# Mutating a minibinder against a PBP family phospholipid-binding protein

The target is a PBP family phospholipid-binding protein from Halanaerobium saccharolyticum.

Target sequence: MCAERADLKIISDFSYDNQVDSRYTAIGENISPPLRIENLDEDADTLAIVLNDADAEIERTTHWLIWNIPAVIDNIQGNIPMNLKKVPELDGAYQGKNDFGDIGYRGPALASSTFEKPHTYRLIVYVLDQAIELEPGAGEKELLEAMKGKIIQKGFLSGNYQP

Starting binder: NRRARIKKLLADAFIVLRRILKKVKDKELRKIIRELIKVIRKLFRGPPGDDFREFRKAYEAFKGNAGKAGDEEAQQEVREFYSLVEKLLKLQ

Computed backbone of the complex, before any changes:
């Protein structure tokens, strides 16, 4: 299956000058960043968003999972409520379980050592041509599997974080 | 809180139209549905006004072609869409 692709454009103050804004870090305000998404394909049905730490010691560490956002909602406000499996402001989109054991957003955090190099965090947006069947509270692995064959666009923003 | 109700109805209409589009094979009806979706996106983003006239035109074209949507499952989605549009236009 060959999907028509446009370059997805993601606009957010999540990071600037390659650094994560302190508002979105765990020791800062610990709130999700706002996002505006442009160049959505005409077949866009839903959006999914993943924040992860590509430089975690063992594997990628998942900080935020949200999916089934209707693609008509292309301006996503910041500070999505934590501990909500179903998000009314996003027409019932589902949030997953981050790797810290909570539903919703957990900002970048380096819990272990002051000698570690900065970690790169990626705020990834997936555009799907359908809603997916996946129970809220799922992890990143389950989300990626459920999205297989359904993604028609992908983009991301990066930011570095070091305490 | 009229604006919030309009946005909710537009999002619901978008969802139903996407479901119909997946079931429809007729190229003419598919084009009409894609136009409706474009207009719904405009209405969702911006203030009301001229976009509802554009929406009404696209909606009339949809009604004239809805028989091409196919089986009973698709026609049930069409009826759901009609219900959402009735609510939307009464708020306009």
């Amino acid at each position: 299956m060959c999907a028509e692709r446009a370059d997805l454009k993601i606009i957010s103050d999540f990071s600037y000058d390659n650094q994560v804004d302190s508002r979105y870090t765990a020791i800062g305000e610990n709130i999700s960043p706002p996002l505006r998404i442009e160049n959505l394909d005409e077949d866009a049905d839903t959006l999914a968003i993943v924040l992860n730490d590509a430089d975690a010691e063992i594997e990628r560490t998942t900080h935020w999972l949200i999916w089934n956002i209707p693609a008509v909602i292309d301006n996503i406000q910041g500070n999505i409520p934590m501990n909500l499996k179903k998000v009314p402001e996003l027409d019932g989109a589902y949030q997953g379980k981050n790797d810290f054991g909570d539903i919703g957003y957990r900002g970048p955090a380096l819990a272990s050592s002051t000698f570690e190099k900065p970690h790169t965090y990626r705020l990834i947006v997936y555009v799907l041509d359908q809603a997916i069947e996946l129970e809220p509270g799922a992890g990143e692995k389950e989300l990626l599997e459920a999205m297989k064959g359904k993604i028609i666009q992908k983009g991301f923003l990066s930011g570095n974080y070091q305490p | 809180n009229r604006r919030a109700r309009i946005k909710k109805l537009l999002a619901d209409a978008f969802i139903v139209l996407r479901r119909i589009l997946k079931k429809v094979k007729d190229k003419e009806l598919r084009k009409i549905i894609r136009e409706l979706i474009k207009v719904i996106r405009k209405l969702f983003r911006g203030p009301p006004g001229d976009d509802f006239r554009e929406f009404r035109k696209a909606y009339e074209a949809f009604k004239g072609n809805a028989g091409k949507a196919g089986d009973e499952e698709a026609q049930q989605e069409v009826r759901e869409f009609y219900s959402l549009v009735e609510k939307l236009l009464k708020l306009q």

All structures and binding effects here are computed predictions, not laboratory measurements.

## Mutant 1

Problem: Binder loop residue Pro48 has no lasting target contact. How does Pro48Tyr compare with the template, meaning the best design so far?

Solution: Predicted affinity is essentially unchanged, and the template stays. Tyrosine also finds no partner.

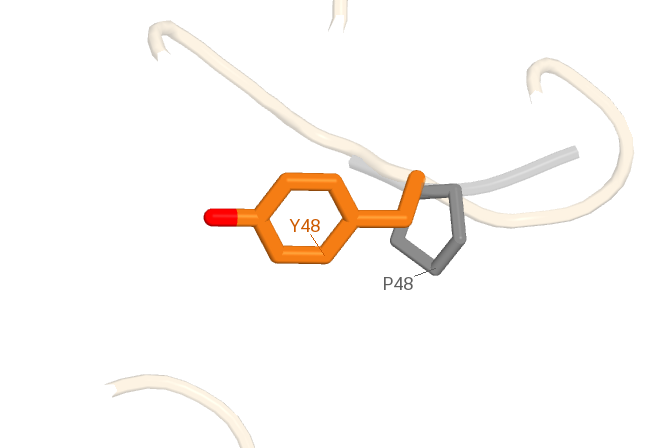
Pro48Tyr, with the old side chain gray and the new orange; target residues, blue in other close-ups, are too distant to draw. These views use one predicted model apiece and draw its polar contacts as dashes; the text goes by what most predictions agree on, which may be fewer bonds.

## Mutant 2

Problem: Binder Arg41, on helix 2, hydrogen-bonds to the backbone of target Ala71. What does Arg41Glu do?

Solution: The calculation strongly disfavors it and cannot place the binder reliably. Glutamate cannot donate a hydrogen bond to a backbone carbonyl, and the acidic surface probably repels it.

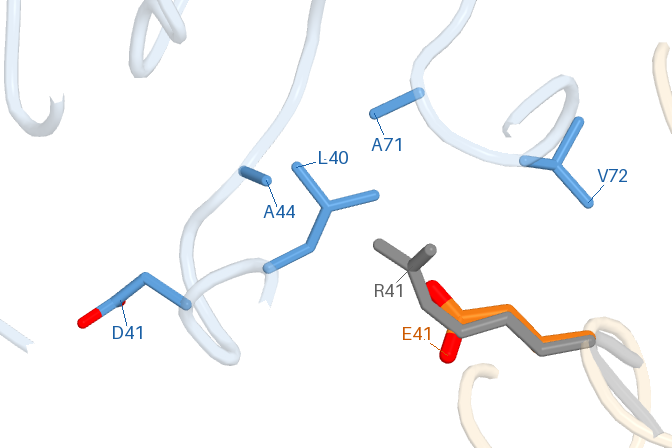
Arg41Glu overlaid on the template's pose, near target Ala44, Ala71 and Val72.

## Mutant 3

Problem: On helix 2, binder Arg34 forms salt bridges with target Glu42 and Asp43, while Arg41 binds the target backbone. How do Arg34Tyr and Arg41Asn fare together?

Solution: Predicted affinity falls sharply, and no dependable binding mode emerges. Asparagine may be too short to replace Arg41, but this pair cannot separate the mutations' effects.

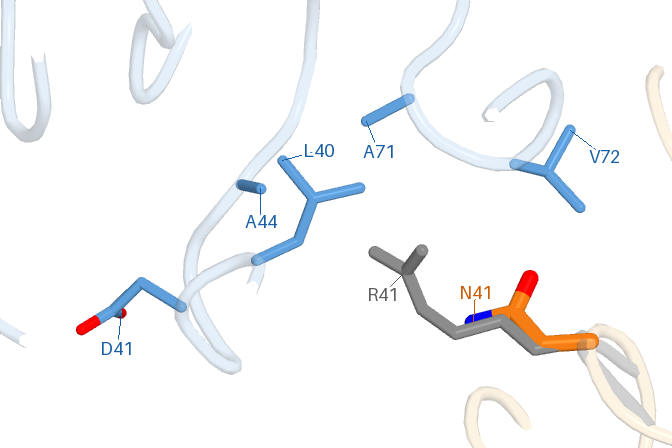
Arg41Asn overlaid on the template's pose, near target Ala44, Ala71 and Val72.

## Mutant 4

Problem: Binder Arg18, on helix 1, hydrogen-bonds to the backbone of target Glu42 and Asp43 and rests against Asp43 and Asp45. What follows from Arg18His?

Solution: Predicted affinity decreases greatly, leaving the binder's placement uncertain. Shorter and mostly neutral, histidine probably suits this acidic loop poorly.

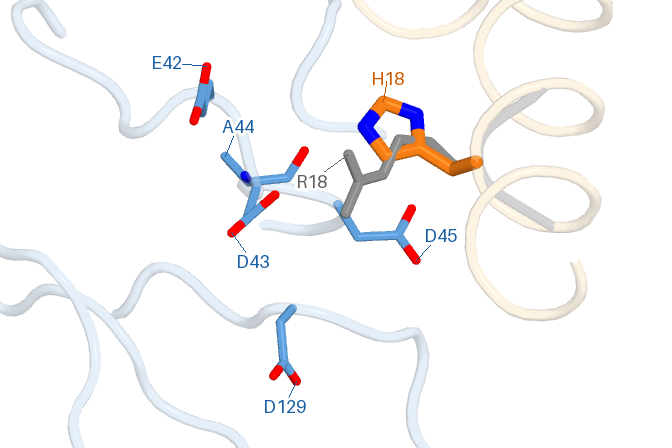
Arg18His overlaid on the template's pose, near target Glu42, Asp43, Asp45 and Asp129.

## Mutant 5

Problem: Binder Asp12, on helix 1, lies near the similarly charged target Asp91. What is the effect of Asp12Arg?

Solution: Predicted affinity rises, and this mutant becomes the template. Arg12 only grazes Asp91, and binder Arg18 loses its backbone bond to target Glu42, so the gain likely comes from relieving repulsion.

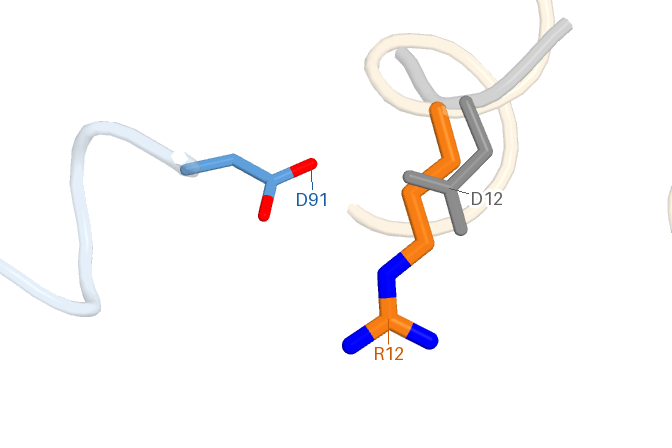
Asp12Arg beside target Asp91.

## Mutant 6

Problem: Binder Ala11, on helix 1, lightly brushes target Val72 and Asp91. How does Ala11Thr fare?

Solution: Predicted affinity increases greatly, and Thr11 joins Arg12 in the template. Threonine nestles against target Pro70, Val72, Ile73 and Asp91, apparently filling space that alanine leaves empty. Binder Arg45 also settles against target Asp74.

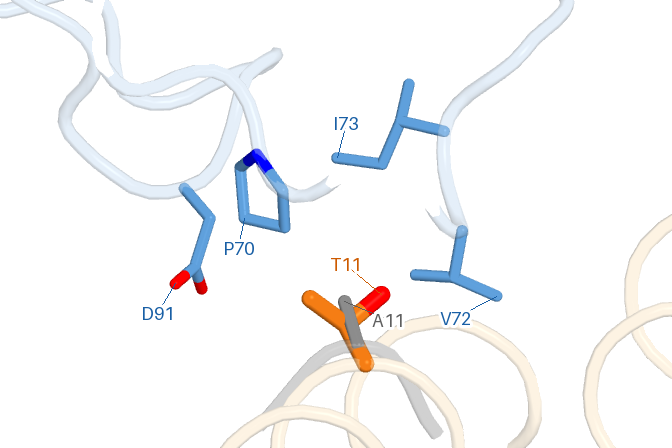
Ala11Thr among target Pro70, Val72, Ile73 and Asp91.

## Mutant 7

Problem: The binder's terminal Gln92 has no stable partner on the target. What does Gln92Glu do?

Solution: The calculation shows no real preference, so the template stands. Glutamate likewise stays clear of the target.

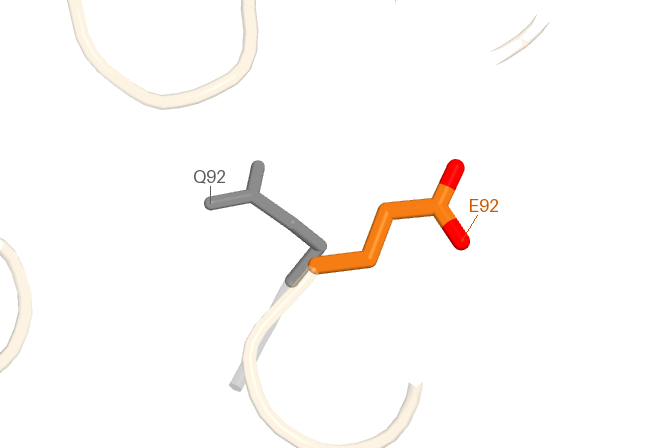
Gln92Glu, with no target residue close enough to draw.

## Mutant 8

Problem: Binder Arg34 lies against target Glu42 and pairs with the charges of Glu42 and Asp43. What happens with Arg34Asn?

Solution: Predicted affinity falls steeply. Asparagine scarcely reaches Glu42, and binder Arg18 loses a backbone bond to target Asp129. The side chain is probably too short to engage this loop.

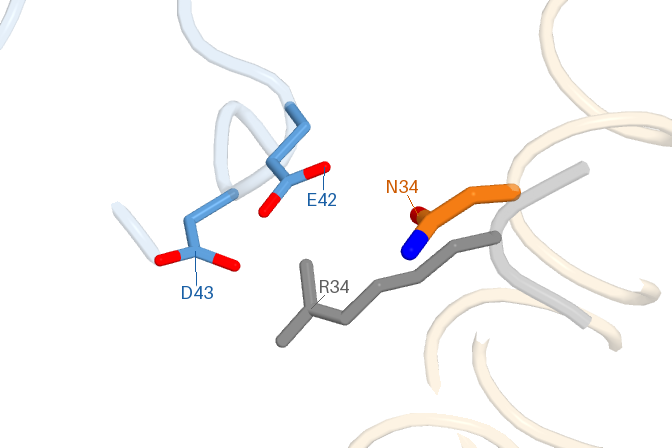
Arg34Asn beside target Glu42 and Asp43.

## Mutant 9

Problem: Binder Ile15, on helix 1, sits against target Pro70. How does Ile15Tyr compare?

Solution: It is heavily disfavored by the calculation. Tyrosine still meets Pro70, but binder Phe14 loses that contact. Binder Arg18 trades contacts with target Asp45 and Asp129 for bonds to Glu42 and Asp43. The bulky ring seems to displace its neighbors.

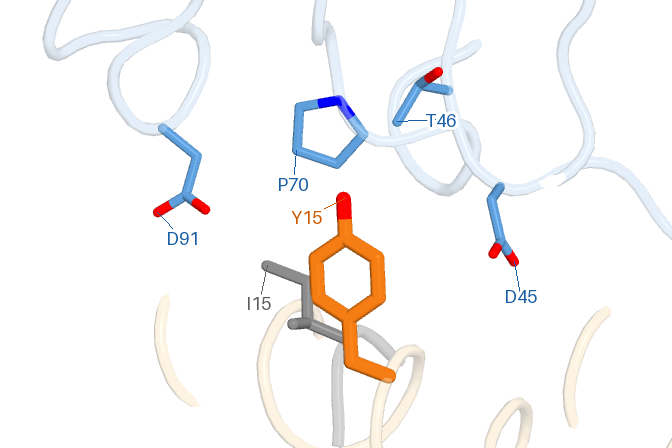
Ile15Tyr near target Asp45, Thr46, Pro70 and Asp91.

## Mutant 10

Problem: Neither binder Gly49, in a loop, nor Lys87, on helix 4, touches the target consistently. What do Gly49Asp and Lys87Glu do together?

Solution: Predicted affinity holds level, and neither mutation is kept. Both new residues remain off the interface, presumably too distant for their charges to matter.

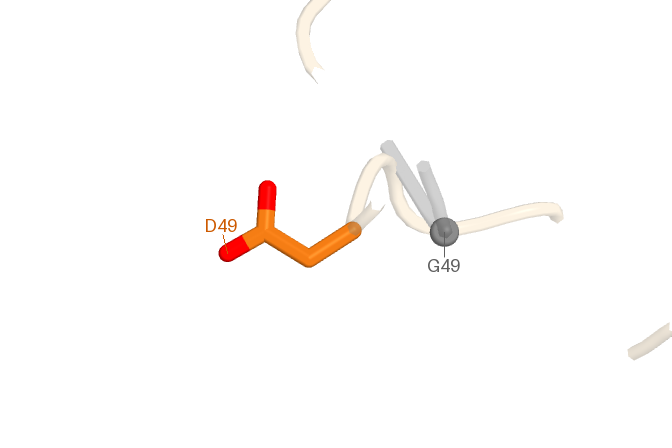
Gly49Asp, with no target residue close enough to draw.

## Mutant 11

Problem: Binder Arg45, on helix 2, lies against target Asp74, forms a salt bridge with it and hydrogen-bonds to the Ile37 backbone. What results from Arg45Val?

Solution: Predicted affinity decreases. Valine only skims Asp74, and the loss of arginine's polar bonds is the likely cost.

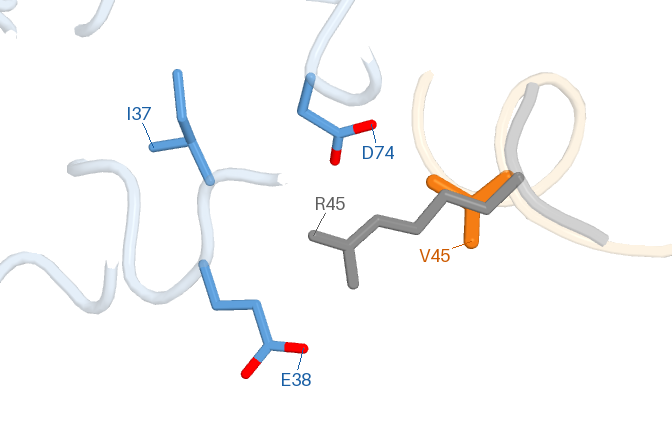
Arg45Val near target Ile37, Glu38 and Asp74.

## Mutant 12

Problem: Binder Thr11 fits against target Pro70, Val72, Ile73 and Asp91. What does Thr11Ser do?

Solution: Predicted affinity drops a long way. Serine hydrogen-bonds to Asp91 but gives up the packing, and binder Arg18 and Arg45 each lose contact elsewhere. Threonine's methyl group appears to matter more than that hydrogen bond.

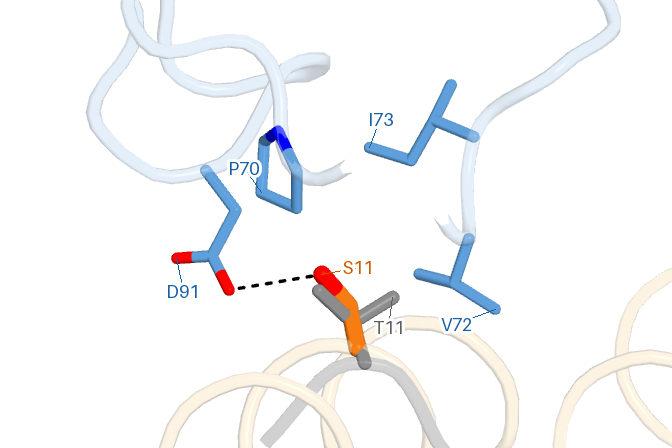
Thr11Ser among target Pro70, Val72, Ile73 and Asp91.

## Mutant 13

Problem: Binder Phe44, on helix 2, covers target Val72 and Ile73. How does Phe44Tyr fare?

Solution: Predicted affinity barely moves, and the template keeps phenylalanine. Tyrosine covers the same residues, suggesting that the ring does the work.

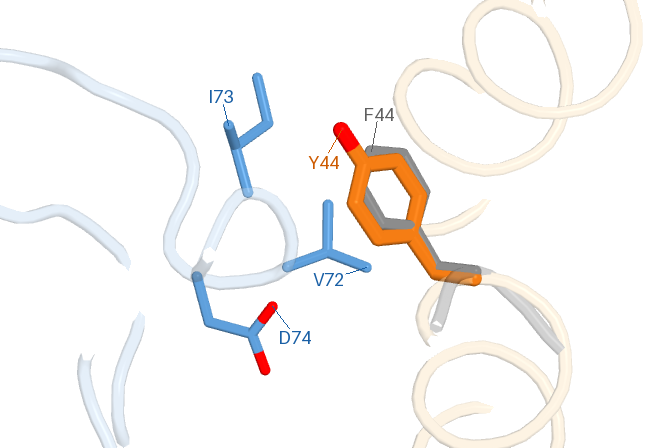
Phe44Tyr near target Val72, Ile73 and Asp74.

## Mutant 14

Problem: Binder Arg34 forms salt bridges with target Glu42 and Asp43, and Arg45 with Asp74. What comes of combining Arg34Phe and Arg45Glu?

Solution: The calculation strongly disfavors the pair. Phe34 leans on Glu42 without polar bonds, while Glu45 puts negative charge beside Asp74. Either could hurt, and a new salt bridge from binder Arg18 to target Asp43 does not compensate.

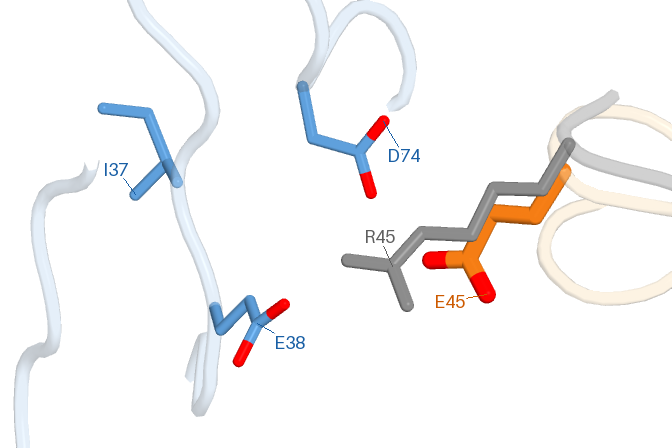
Arg45Glu near target Ile37, Glu38 and Asp74.

## Mutant 15

Problem: Binder Pro48 still has no lasting target contact. What does Pro48Tyr do now that the template carries Thr11 and Arg12?

Solution: Predicted affinity is about the same, so proline stays. Tyrosine remains unengaged, and small contact shifts at binder Arg41 and Arg45 have no evident net effect.

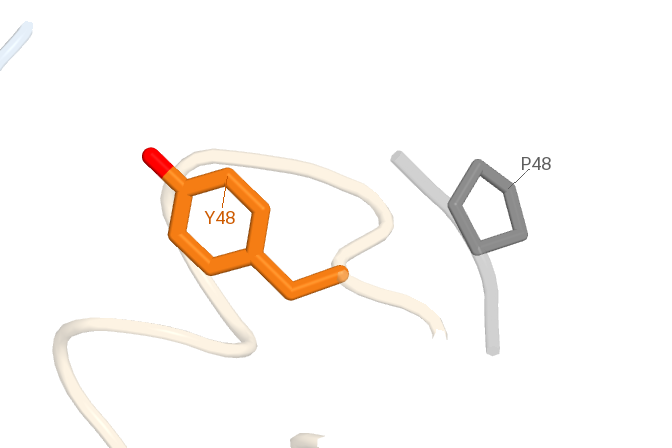
Pro48Tyr, with the template overlaid on the new pose and no target residue close enough to draw.

## Mutant 16

Problem: Binder Arg34 pairs with target Glu42 and Asp43, and Phe44 covers Val72 and Ile73. How do Arg34Tyr and Phe44Tyr fare together?

Solution: Predicted affinity increases, and both mutations are kept. Tyr34 lies against Glu42 and Asp43 and hydrogen-bonds to Asp43, while Tyr44 preserves the ring's contacts. Binder Arg18 gains a salt bridge to target Asp43, and binder Lys22 leaves target Gln130.

Since Phe44Tyr alone is neutral, Tyr34 probably supplies the gain, though it is never tested singly. That also points to Arg41Asn as the likely liability in mutant 3.

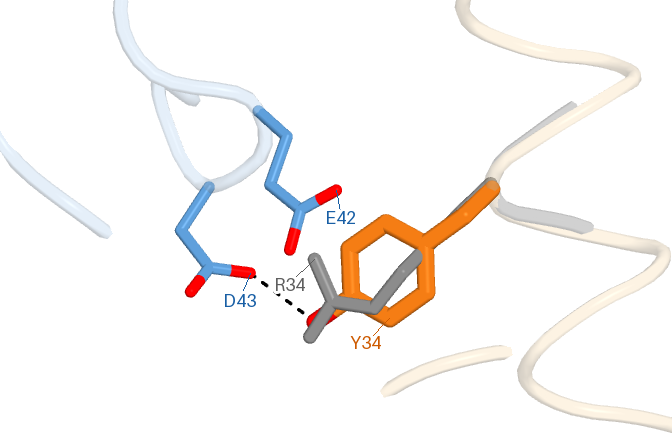
Arg34Tyr beside target Glu42 and Asp43.

## What the target wants

The best design is mutant 16, carrying Ala11Thr, Asp12Arg, Arg34Tyr and Phe44Tyr. Its interface is confidently modelled, and its predicted affinity is far above the starting binder's.

Final binder: NRRARIKKLLTRAFIVLRRILKKVKDKELRKIIYELIKVIRKLYRGPPGDDFREFRKAYEAFKGNAGKAGDEEAQQEVREFYSLVEKLLKLQ

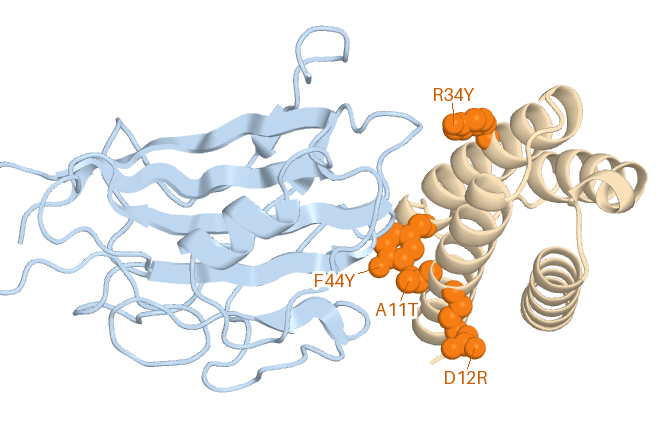
The final complex, target pale blue and binder pale orange, with side chains that differ from the start as orange spheres.

The predictions favor close packing over the target's Pro70, Val72 and Ile73. On the binder, that means threonine at 11, isoleucine rather than tyrosine at 15, and either phenylalanine or tyrosine at 44. Binder Phe14 also covers this patch, though it is never varied.

Around the patch, they favor long hydrogen-bond donors facing the target's acids and backbone. Binder Arg18 engages Asp43, Asp45 and Asp129, with the unvaried Lys22 also pairing with Asp45. Arg41 reaches the Ala44 and Ala71 backbone, and Arg45 pairs with Asp74. Position 34 appears to need reach and a donor rather than charge, with tyrosine preferred.

The calculations disfavor acidic binder residues at 12 and 41, and probably at 45, as well as short replacements for the interface arginines. The mutations tried away from the interface, at 48, 49, 87 and 92, offer no predicted gain.